Client: How does a nanobody grip a surface where greasy strand residues lie among charged side chains and exposed backbone groups? The target is a DUF982 domain-containing protein from Mesorhizobium liriopis.

Target sequence: MEHLSFHTPLVIFARDPSEVVLISTVAEALAFLFVRAQREDNRHWKAALESCRIAELGRGTTTAARSTFVAAIRQAGMLVDVNLAAI

Starting nanobody: QVQLQESGGGLVQAGSSLRLACAATGSGFIFNLMGWYRQAPGKQRGMVAIINAGGDTRYADSVKGRFTISRDNAKNTVYLQMNSLKPEDTATYYCHAKRVRVIRGRADPYDYWGQGTQVTVSS

Structure prediction before any mutation:
Amino acid sequence: MEHLSFHTPLVIFARDPSEVVLISTVAEALAFLFVRAQREDNRHWKAALESCRIAELGRGTTTAARSTFVAAIRQAGMLVDVNLAAI
Amino acid sequence: QVQLQESGGGLVQAGSSLRLACAATGSGFIFNLMGWYRQAPGKQRGMVAIINAGGDTRYADSVKGRFTISRDNAKNTVYLQMNSLKPEDTATYYCHAKRVRVIRGRADPYDYWGQGTQVTVSS
Repeated sequence: MEHLSFHTPLVIFARDPSEVVLISTVAEALAFLFVRAQREDNRHWKAALESCRIAELGRGTTTAARSTFVAAIRQAGMLVDVNLAAI
Repeated sequence: QVQLQESGGGLVQAGSSLRLACAATGSGFIFNLMGWYRQAPGKQRGMVAIINAGGDTRYADSVKGRFTISRDNAKNTVYLQMNSLKPEDTATYYCHAKRVRVIRGRADPYDYWGQGTQVTVSS
């Protein structure tokens, strides 16, 4: 299935906290959430997973998926940049 | 040319406070991250505290509750308020800044480092 793109990409810390990655699509966000699910077993992580899955199924929005993903990443202390225009 | 200049280090007694500052000059941009790392003799350089442009912070466990990082984006300056200093905090403290650009759909980070400022805490 085609994956929806975020209007504004995100920069987050990767698996190694010295590395950063760009997250630009719902699919990329979902993959990241899934890989780290055991480490981040909390309400924000679960909400982001659900919102991203719902968006991929065509029943949710990319805006909601992005918002829940940002909240999960911020709560986990992994957020680098939510707005590339702010660079 | 980007330059990071630390200030505020020194020799203090345990229980004292210090405030470090790091001003960035020569950039036409706000850094995505700014922060402080420290290195004691015989040890690896480790993260102390980092802060993004939006104000989200992250601390090493050893300094939580004692240190506070903040930044002034208009002055391109990052601060570290260090309270309840312990001898274990003795180290050279380095200012760090990261700029992240997007090139060909990928994050392209660049890291800048200051020269370091010594903090020595005596018992």

Consultant: It has to cover nonpolar surface while giving partners to any polar groups it shields from water. At the start, the binder's CDR1 meets target Phe13, Val80 and Asp81, its CDR2 reaches target Phe13, Arg74 and Leu79, and its CDR3 covers a hydrophobic patch around target Val20. Numbering is sequential along each chain, with no antibody scheme. The structures are predictions, and every binding outcome is deduced from them without measurement.

Client: What comes of the first step, Asn32Ser + Asp56Tyr + Arg58Lys?

Consultant: Predicted binding is improved, and this becomes the current lead. In CDR1, Ser32 keeps the hydrogen bond to target Asp81 and adds contact with target Phe13. In CDR2, Tyr56 lies against target Arg74, replacing a salt bridge with a hydrogen bond, while Lys58 bonds to the backbone of target Arg15. No single substitution can take the credit.

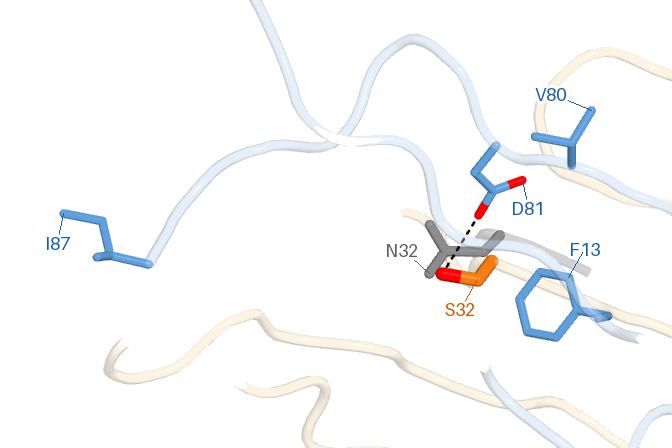
Asn32Ser, with the old side chain gray, the new one orange, and target Phe13, Val80, Asp81 and Ile87 blue. The close-ups each come from a single predicted structure, whose polar contacts are dashed; the text goes by what most predictions agree on, which may be fewer bonds.

Client: And Ser32Glu + Ala107Pro + Pro109Ser?

Consultant: That ranks worse. Glu32 touches target Leu84 but loses the bond to target Asp81, which may repel another carboxylate. In CDR3, Pro107 gains contact with target Val20 and Leu22, while Ser109 largely lets go of that valine.

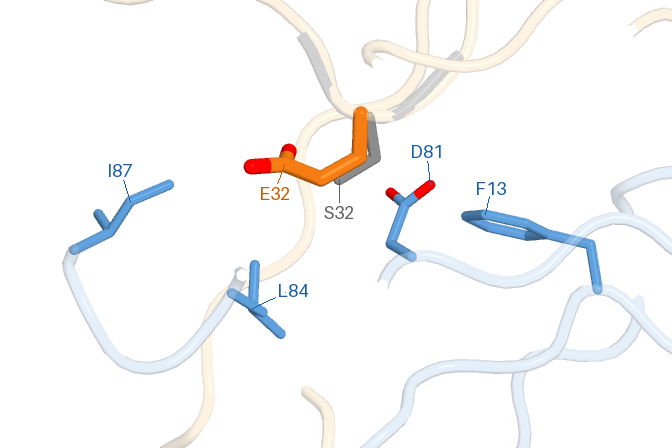
Ser32Glu beside target Phe13, Asp81, Leu84 and Ile87.

Client: What does Tyr56Leu do alone?

Consultant: It brings a large predicted loss. Leucine still meets target Arg74, but without the hydrogen bond. Shape could matter more than that bond, since a short, branched side chain may fit along arginine less well than a flat ring.

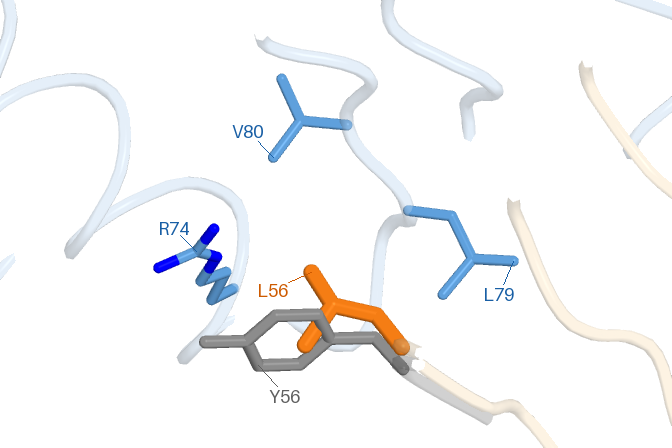
Tyr56Leu with target Arg74, Leu79 and Val80.

Client: How about Ser32His + Arg101Gln + Arg106Lys?

Consultant: Predicted binding is reduced. His32 rests against target Asp81 and Leu84, giving up serine's hydrogen bond and its contact with target Phe13. Both CDR3 positions remain at the fringe of the interface, though they may share the blame.

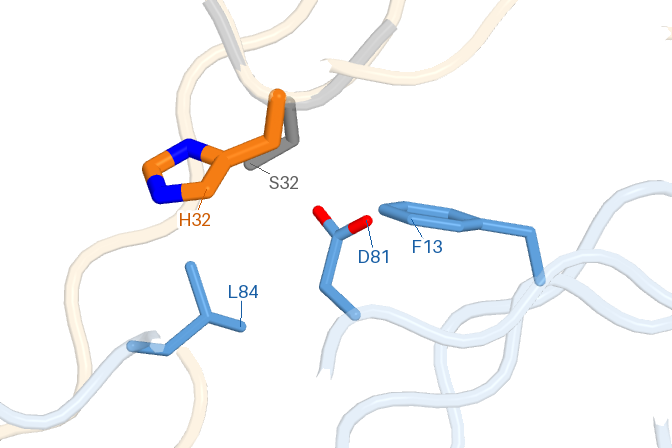
Ser32His near target Phe13, Asp81 and Leu84.

Client: And Arg101Ser by itself?

Consultant: It ranks far worse. Both side chains only graze target Ile87, so the contacts don't explain the result.

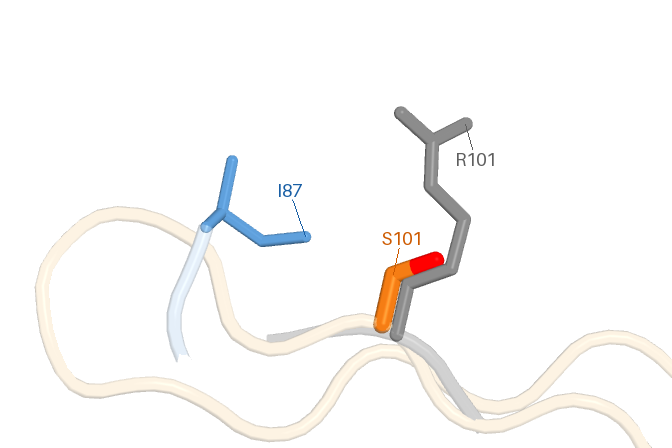
Arg101Ser beside target Ile87.

Client: What about Pro109Ser by itself?

Consultant: It is predicted to impair binding severely. Proline sits against target Val20, whereas the serine variant cannot be placed reliably on the target. The ring may both cover the valine and stiffen CDR3. The earlier combination containing Ser109 suffers less, perhaps because its Pro107 partly compensates.

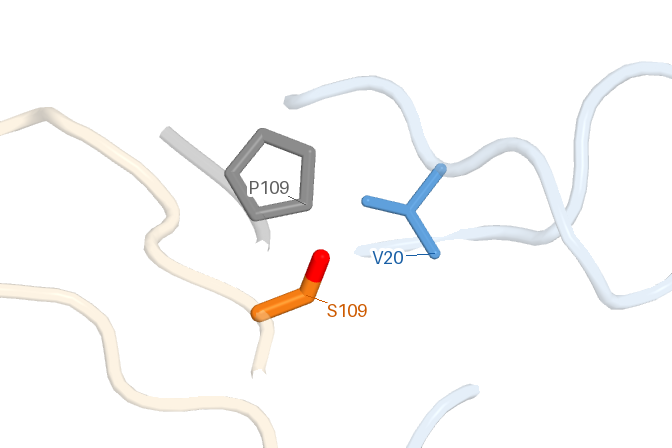
Pro109Ser beside target Val20.

Client: How does Asn52Leu + Tyr56Trp + Arg101Val fare?

Consultant: It is a predicted loss. In CDR2, Leu52 trades hydrogen bonds to the target's Val80 backbone and Asp81 for nonpolar contact with its Phe13, Leu79 and Val80. Trp56 stays against target Arg74 without a hydrogen bond, Val101 has no stable partner, and binder Lys58 loses its backbone bond. New contacts with target Asp16 and Pro17 apparently do not make up the difference.

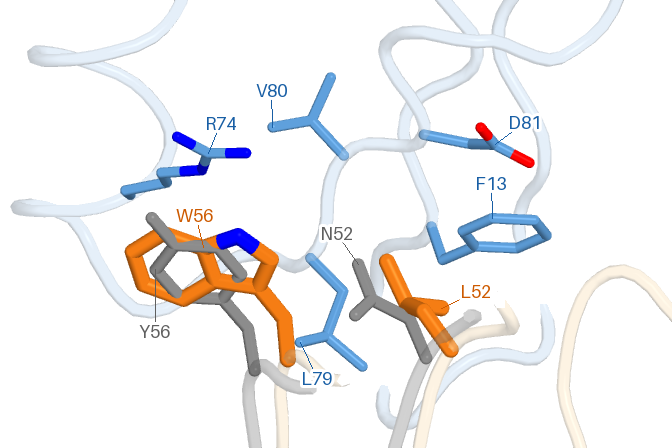
Asn52Leu + Tyr56Trp with target Phe13, Arg74, Leu79, Val80 and Asp81.

Client: What happens with Ile50Met?

Consultant: Predicted binding is sharply reduced. Ile50 in CDR2 spans target Pro17 and Leu79, but methionine keeps only the proline, and binder Ser32 loses target Phe13. Isoleucine's compact branch probably fills this space better than a flexible chain.

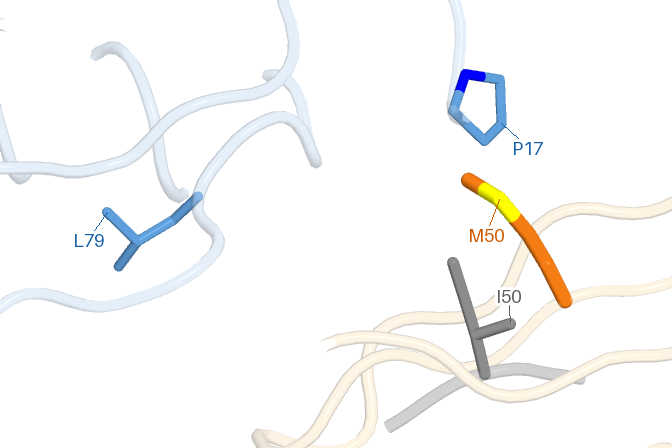
Ile50Met with target Pro17 and Leu79.

Client: And Asn52Asp?

Consultant: It ranks better and becomes the current lead. Asp52 keeps the bond to the target's Val80 backbone, drops the one to its Asp81 and settles against its Leu79. Binder Leu33 also reaches that leucine, and binder Ser32 fits more closely against target Asp81, although Tyr56 loses its hydrogen bond to target Arg74. Adding an acid near another acid looks unfavorable, so the gain may come from these packing shifts.

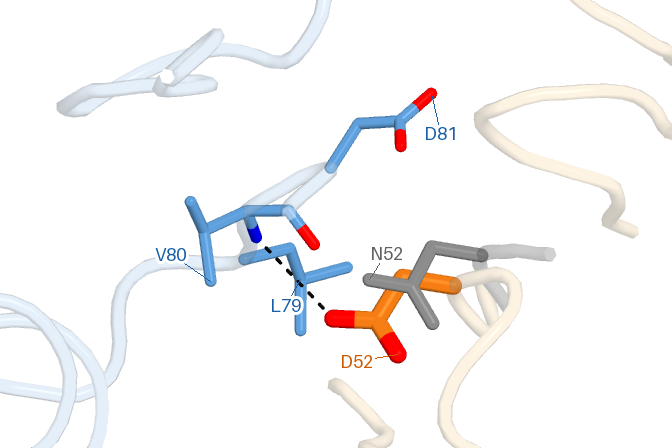
Asn52Asp beside target Leu79, Val80 and Asp81.

Client: What follows from Gly28Thr + Asp52Asn + Arg99His?

Consultant: A large predicted loss. Asn52 restores the earlier hydrogen bonds, while binder Ser32 and Leu33 give up their new packing. Neither Thr28 nor His99 holds a target contact. Undoing the previous step probably contributes, though indirect effects of the other two remain possible.

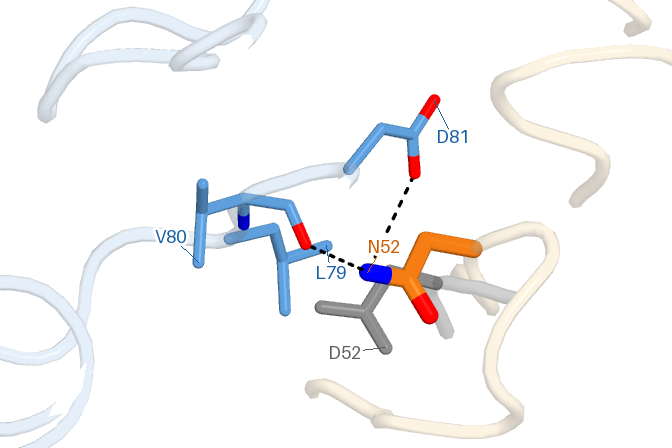
Asp52Asn beside target Leu79, Val80 and Asp81.

Client: What about Gly28Lys?

Consultant: Predicted binding is essentially unchanged, so the current lead stays. This CDR1 position makes no lasting contact with either residue in place.

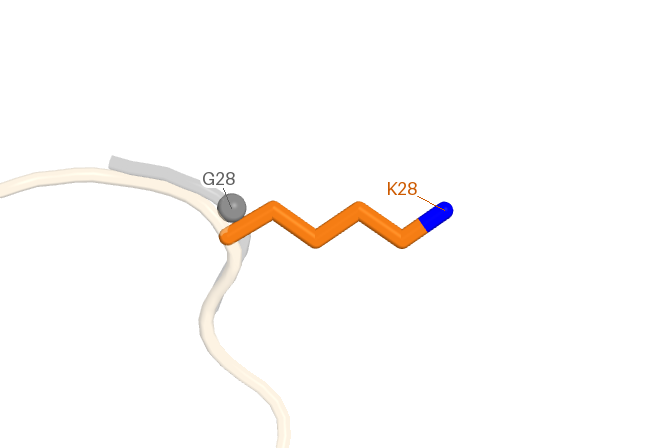
Gly28Lys, with no target residue near enough to draw.

Client: And Phe29Tyr + Leu33Met + Arg106Ile?

Consultant: Together they are predicted to be harmful. Met33 in CDR1 retains target Phe13 and Leu79 but loses target Pro17. Binder position 29 remains out of contact and 106 only brushes target Leu22, making Met33 a plausible but unproven cause.

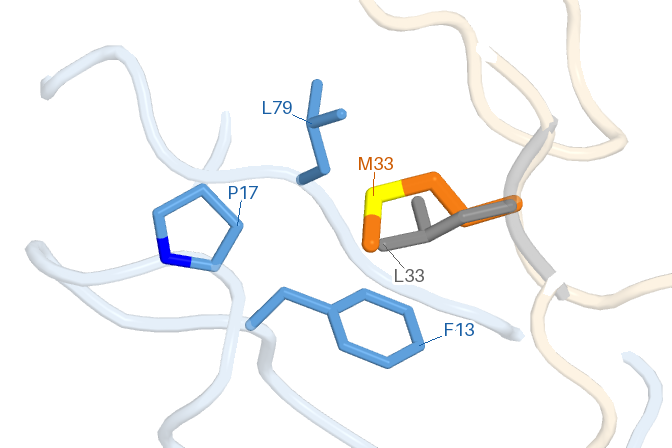
Leu33Met with target Phe13, Pro17 and Leu79.

Client: How does Ile30Leu + Tyr56Met + Gly105Arg compare?

Consultant: It ranks about the same and is not carried forward. Met56 lies against target Arg74 and adds target Gly77, while binder Lys58 gains target Leu79. The other two positions stay peripheral. Unbranched methionine may follow the arginine better than leucine does, although this step doesn't isolate it.

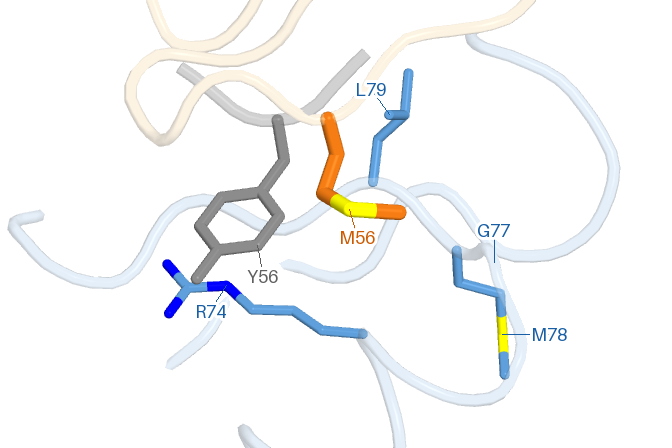
Tyr56Met with target Arg74, Gly77, Met78 and Leu79.

Client: What about Asp52Asn + Gly54Asp + Lys58Arg?

Consultant: That ranks far worse. In the current lead, Asp52 and Lys58 both bond to the target's backbone, while Gly54 has no stable contact. The variant's modelled placement is too uncertain to say what replaces those bonds.

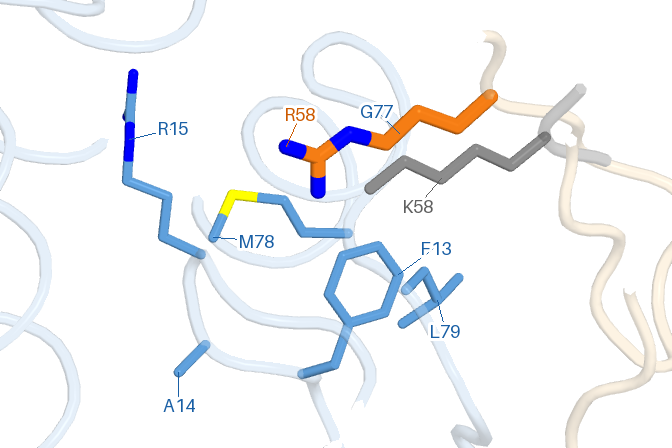
Lys58Arg near target Phe13, Ala14, Arg15 and Leu79.

Client: And Ser32Arg + Lys58Arg + Ala107Leu?

Consultant: This is predicted to improve binding and becomes the current lead. Arg32 forms a salt bridge with target Asp81 and touches target Leu84. Arg58 bonds to the backbone of target Ala14 as well as Arg15. Where alanine hardly reaches the target, Leu107 covers its Val11, Val20, Val21 and Leu22, a natural match for a larger hydrophobic side chain. Binder Asp52 loses its backbone bond, however. Lys58Arg also appears in the preceding loss, so the credit belongs to the combination.

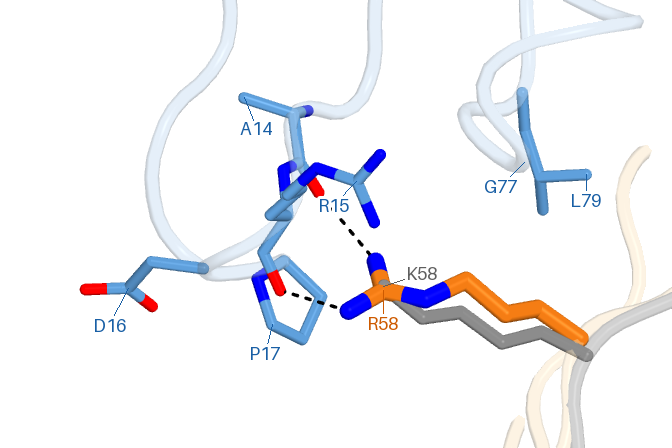
Lys58Arg near target Ala14, Arg15, Asp16 and Pro17.

Client: What does Tyr56Phe do?

Consultant: It is predicted to be harmless, with no clear gain, so tyrosine stays. The ring still lies against target Arg74 without the hydrogen bond, and binder Ile103 loses contact with target Ile87. This suggests that the ring matters more than its hydroxyl.

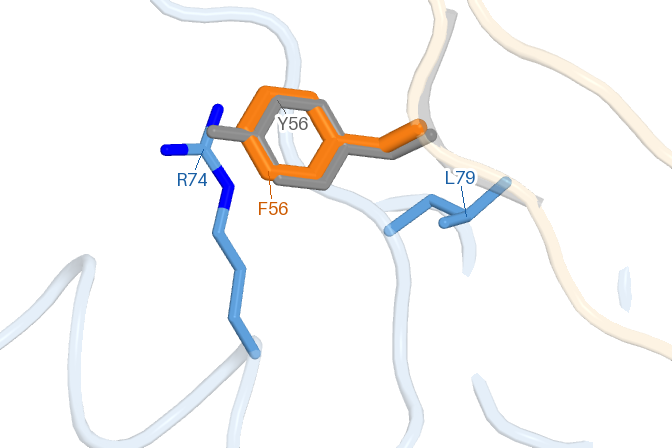
Tyr56Phe with target Arg74 and Leu79.

Client: How about Arg32Asn + Asp52Gly + Tyr56Ile?

Consultant: Predicted binding is greatly reduced. The substitutions remove the charge paired with target Asp81 and the ring beside target Arg74. No dependable arrangement of the complex emerges, so their separate effects are unclear.

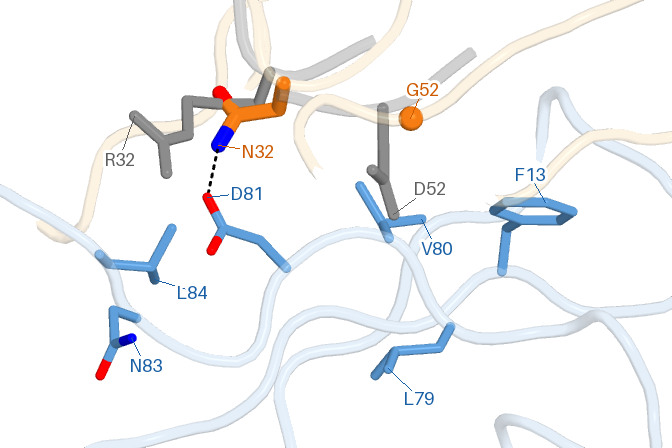
Arg32Asn + Asp52Gly near target Phe13, Leu79, Val80, Asp81 and Leu84.

Client: And Arg32Lys + Ile50Pro + Tyr56Asp?

Consultant: It ranks far worse. Lys32 keeps the salt bridge to target Asp81, and Asp56 makes one with target Arg74. But the ring's packing is gone, Pro50 loses target Pro17, and binder Arg58 loses its backbone bonds and sits near the like charge of target Arg15. Proline may also distort the binder's strand. Charge pairing alone seems insufficient.

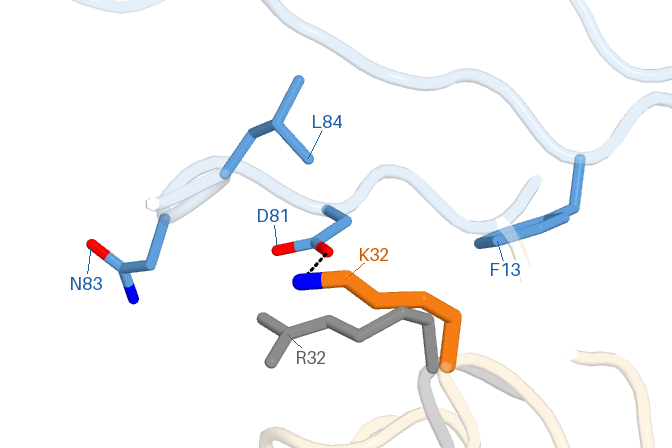
Arg32Lys with target Phe13, Asp81, Asn83 and Leu84.

Client: Which design is best overall?

Consultant: The current lead, which ranks far better than the start and has a confidently predicted interface. It carries Asn32Arg + Asn52Asp + Asp56Tyr + Ala107Leu, with position 58 back to arginine.

Final sequence: QVQLQESGGGLVQAGSSLRLACAATGSGFIFRLMGWYRQAPGKQRGMVAIIDAGGYTRYADSVKGRFTISRDNAKNTVYLQMNSLKPEDTATYYCHAKRVRVIRGRLDPYDYWGQGTQVTVSS

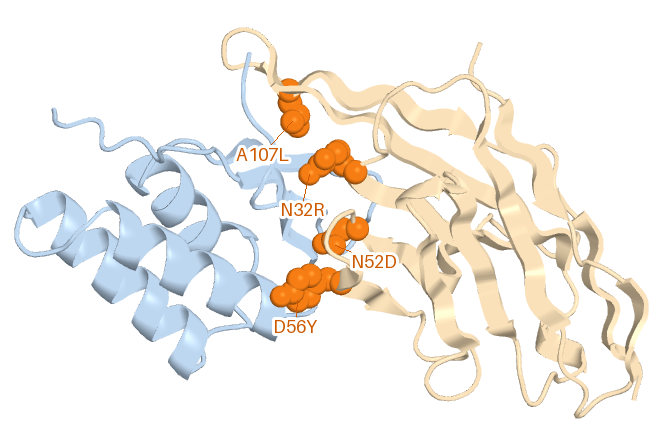
The final complex, with the target pale blue, the binder pale orange and side chains that differ from the start as orange spheres.

Client: So what does this target want from a binder?

Consultant: The predictions favor fitted hydrophobic contacts: binder Leu107 over the patch around target Val20, Ile50 across target Pro17 and Leu79, and Leu33, Lys98 and Val100 against target Phe13. Binder residues 102 to 104 hold the target's tail, partly through backbone hydrogen bonds to its Ile87.

Around these, they favor a long positive side chain at 32 for target Asp81, a hydrogen-bond donor at 58 for the backbone around target Arg15, and tyrosine or phenylalanine at 56 for target Arg74, with methionine possibly tolerated. Arg32, Arg58 and Leu107 are supported only as a group. Aspartate outranks asparagine at binder position 52, though its final contacts are faint.

In the binder, the predictions argue against leucine at 56, methionine at 50, and serine in place of Arg101 or Pro109. As Arg101 suggests, a residue with little target contact is not necessarily free to change.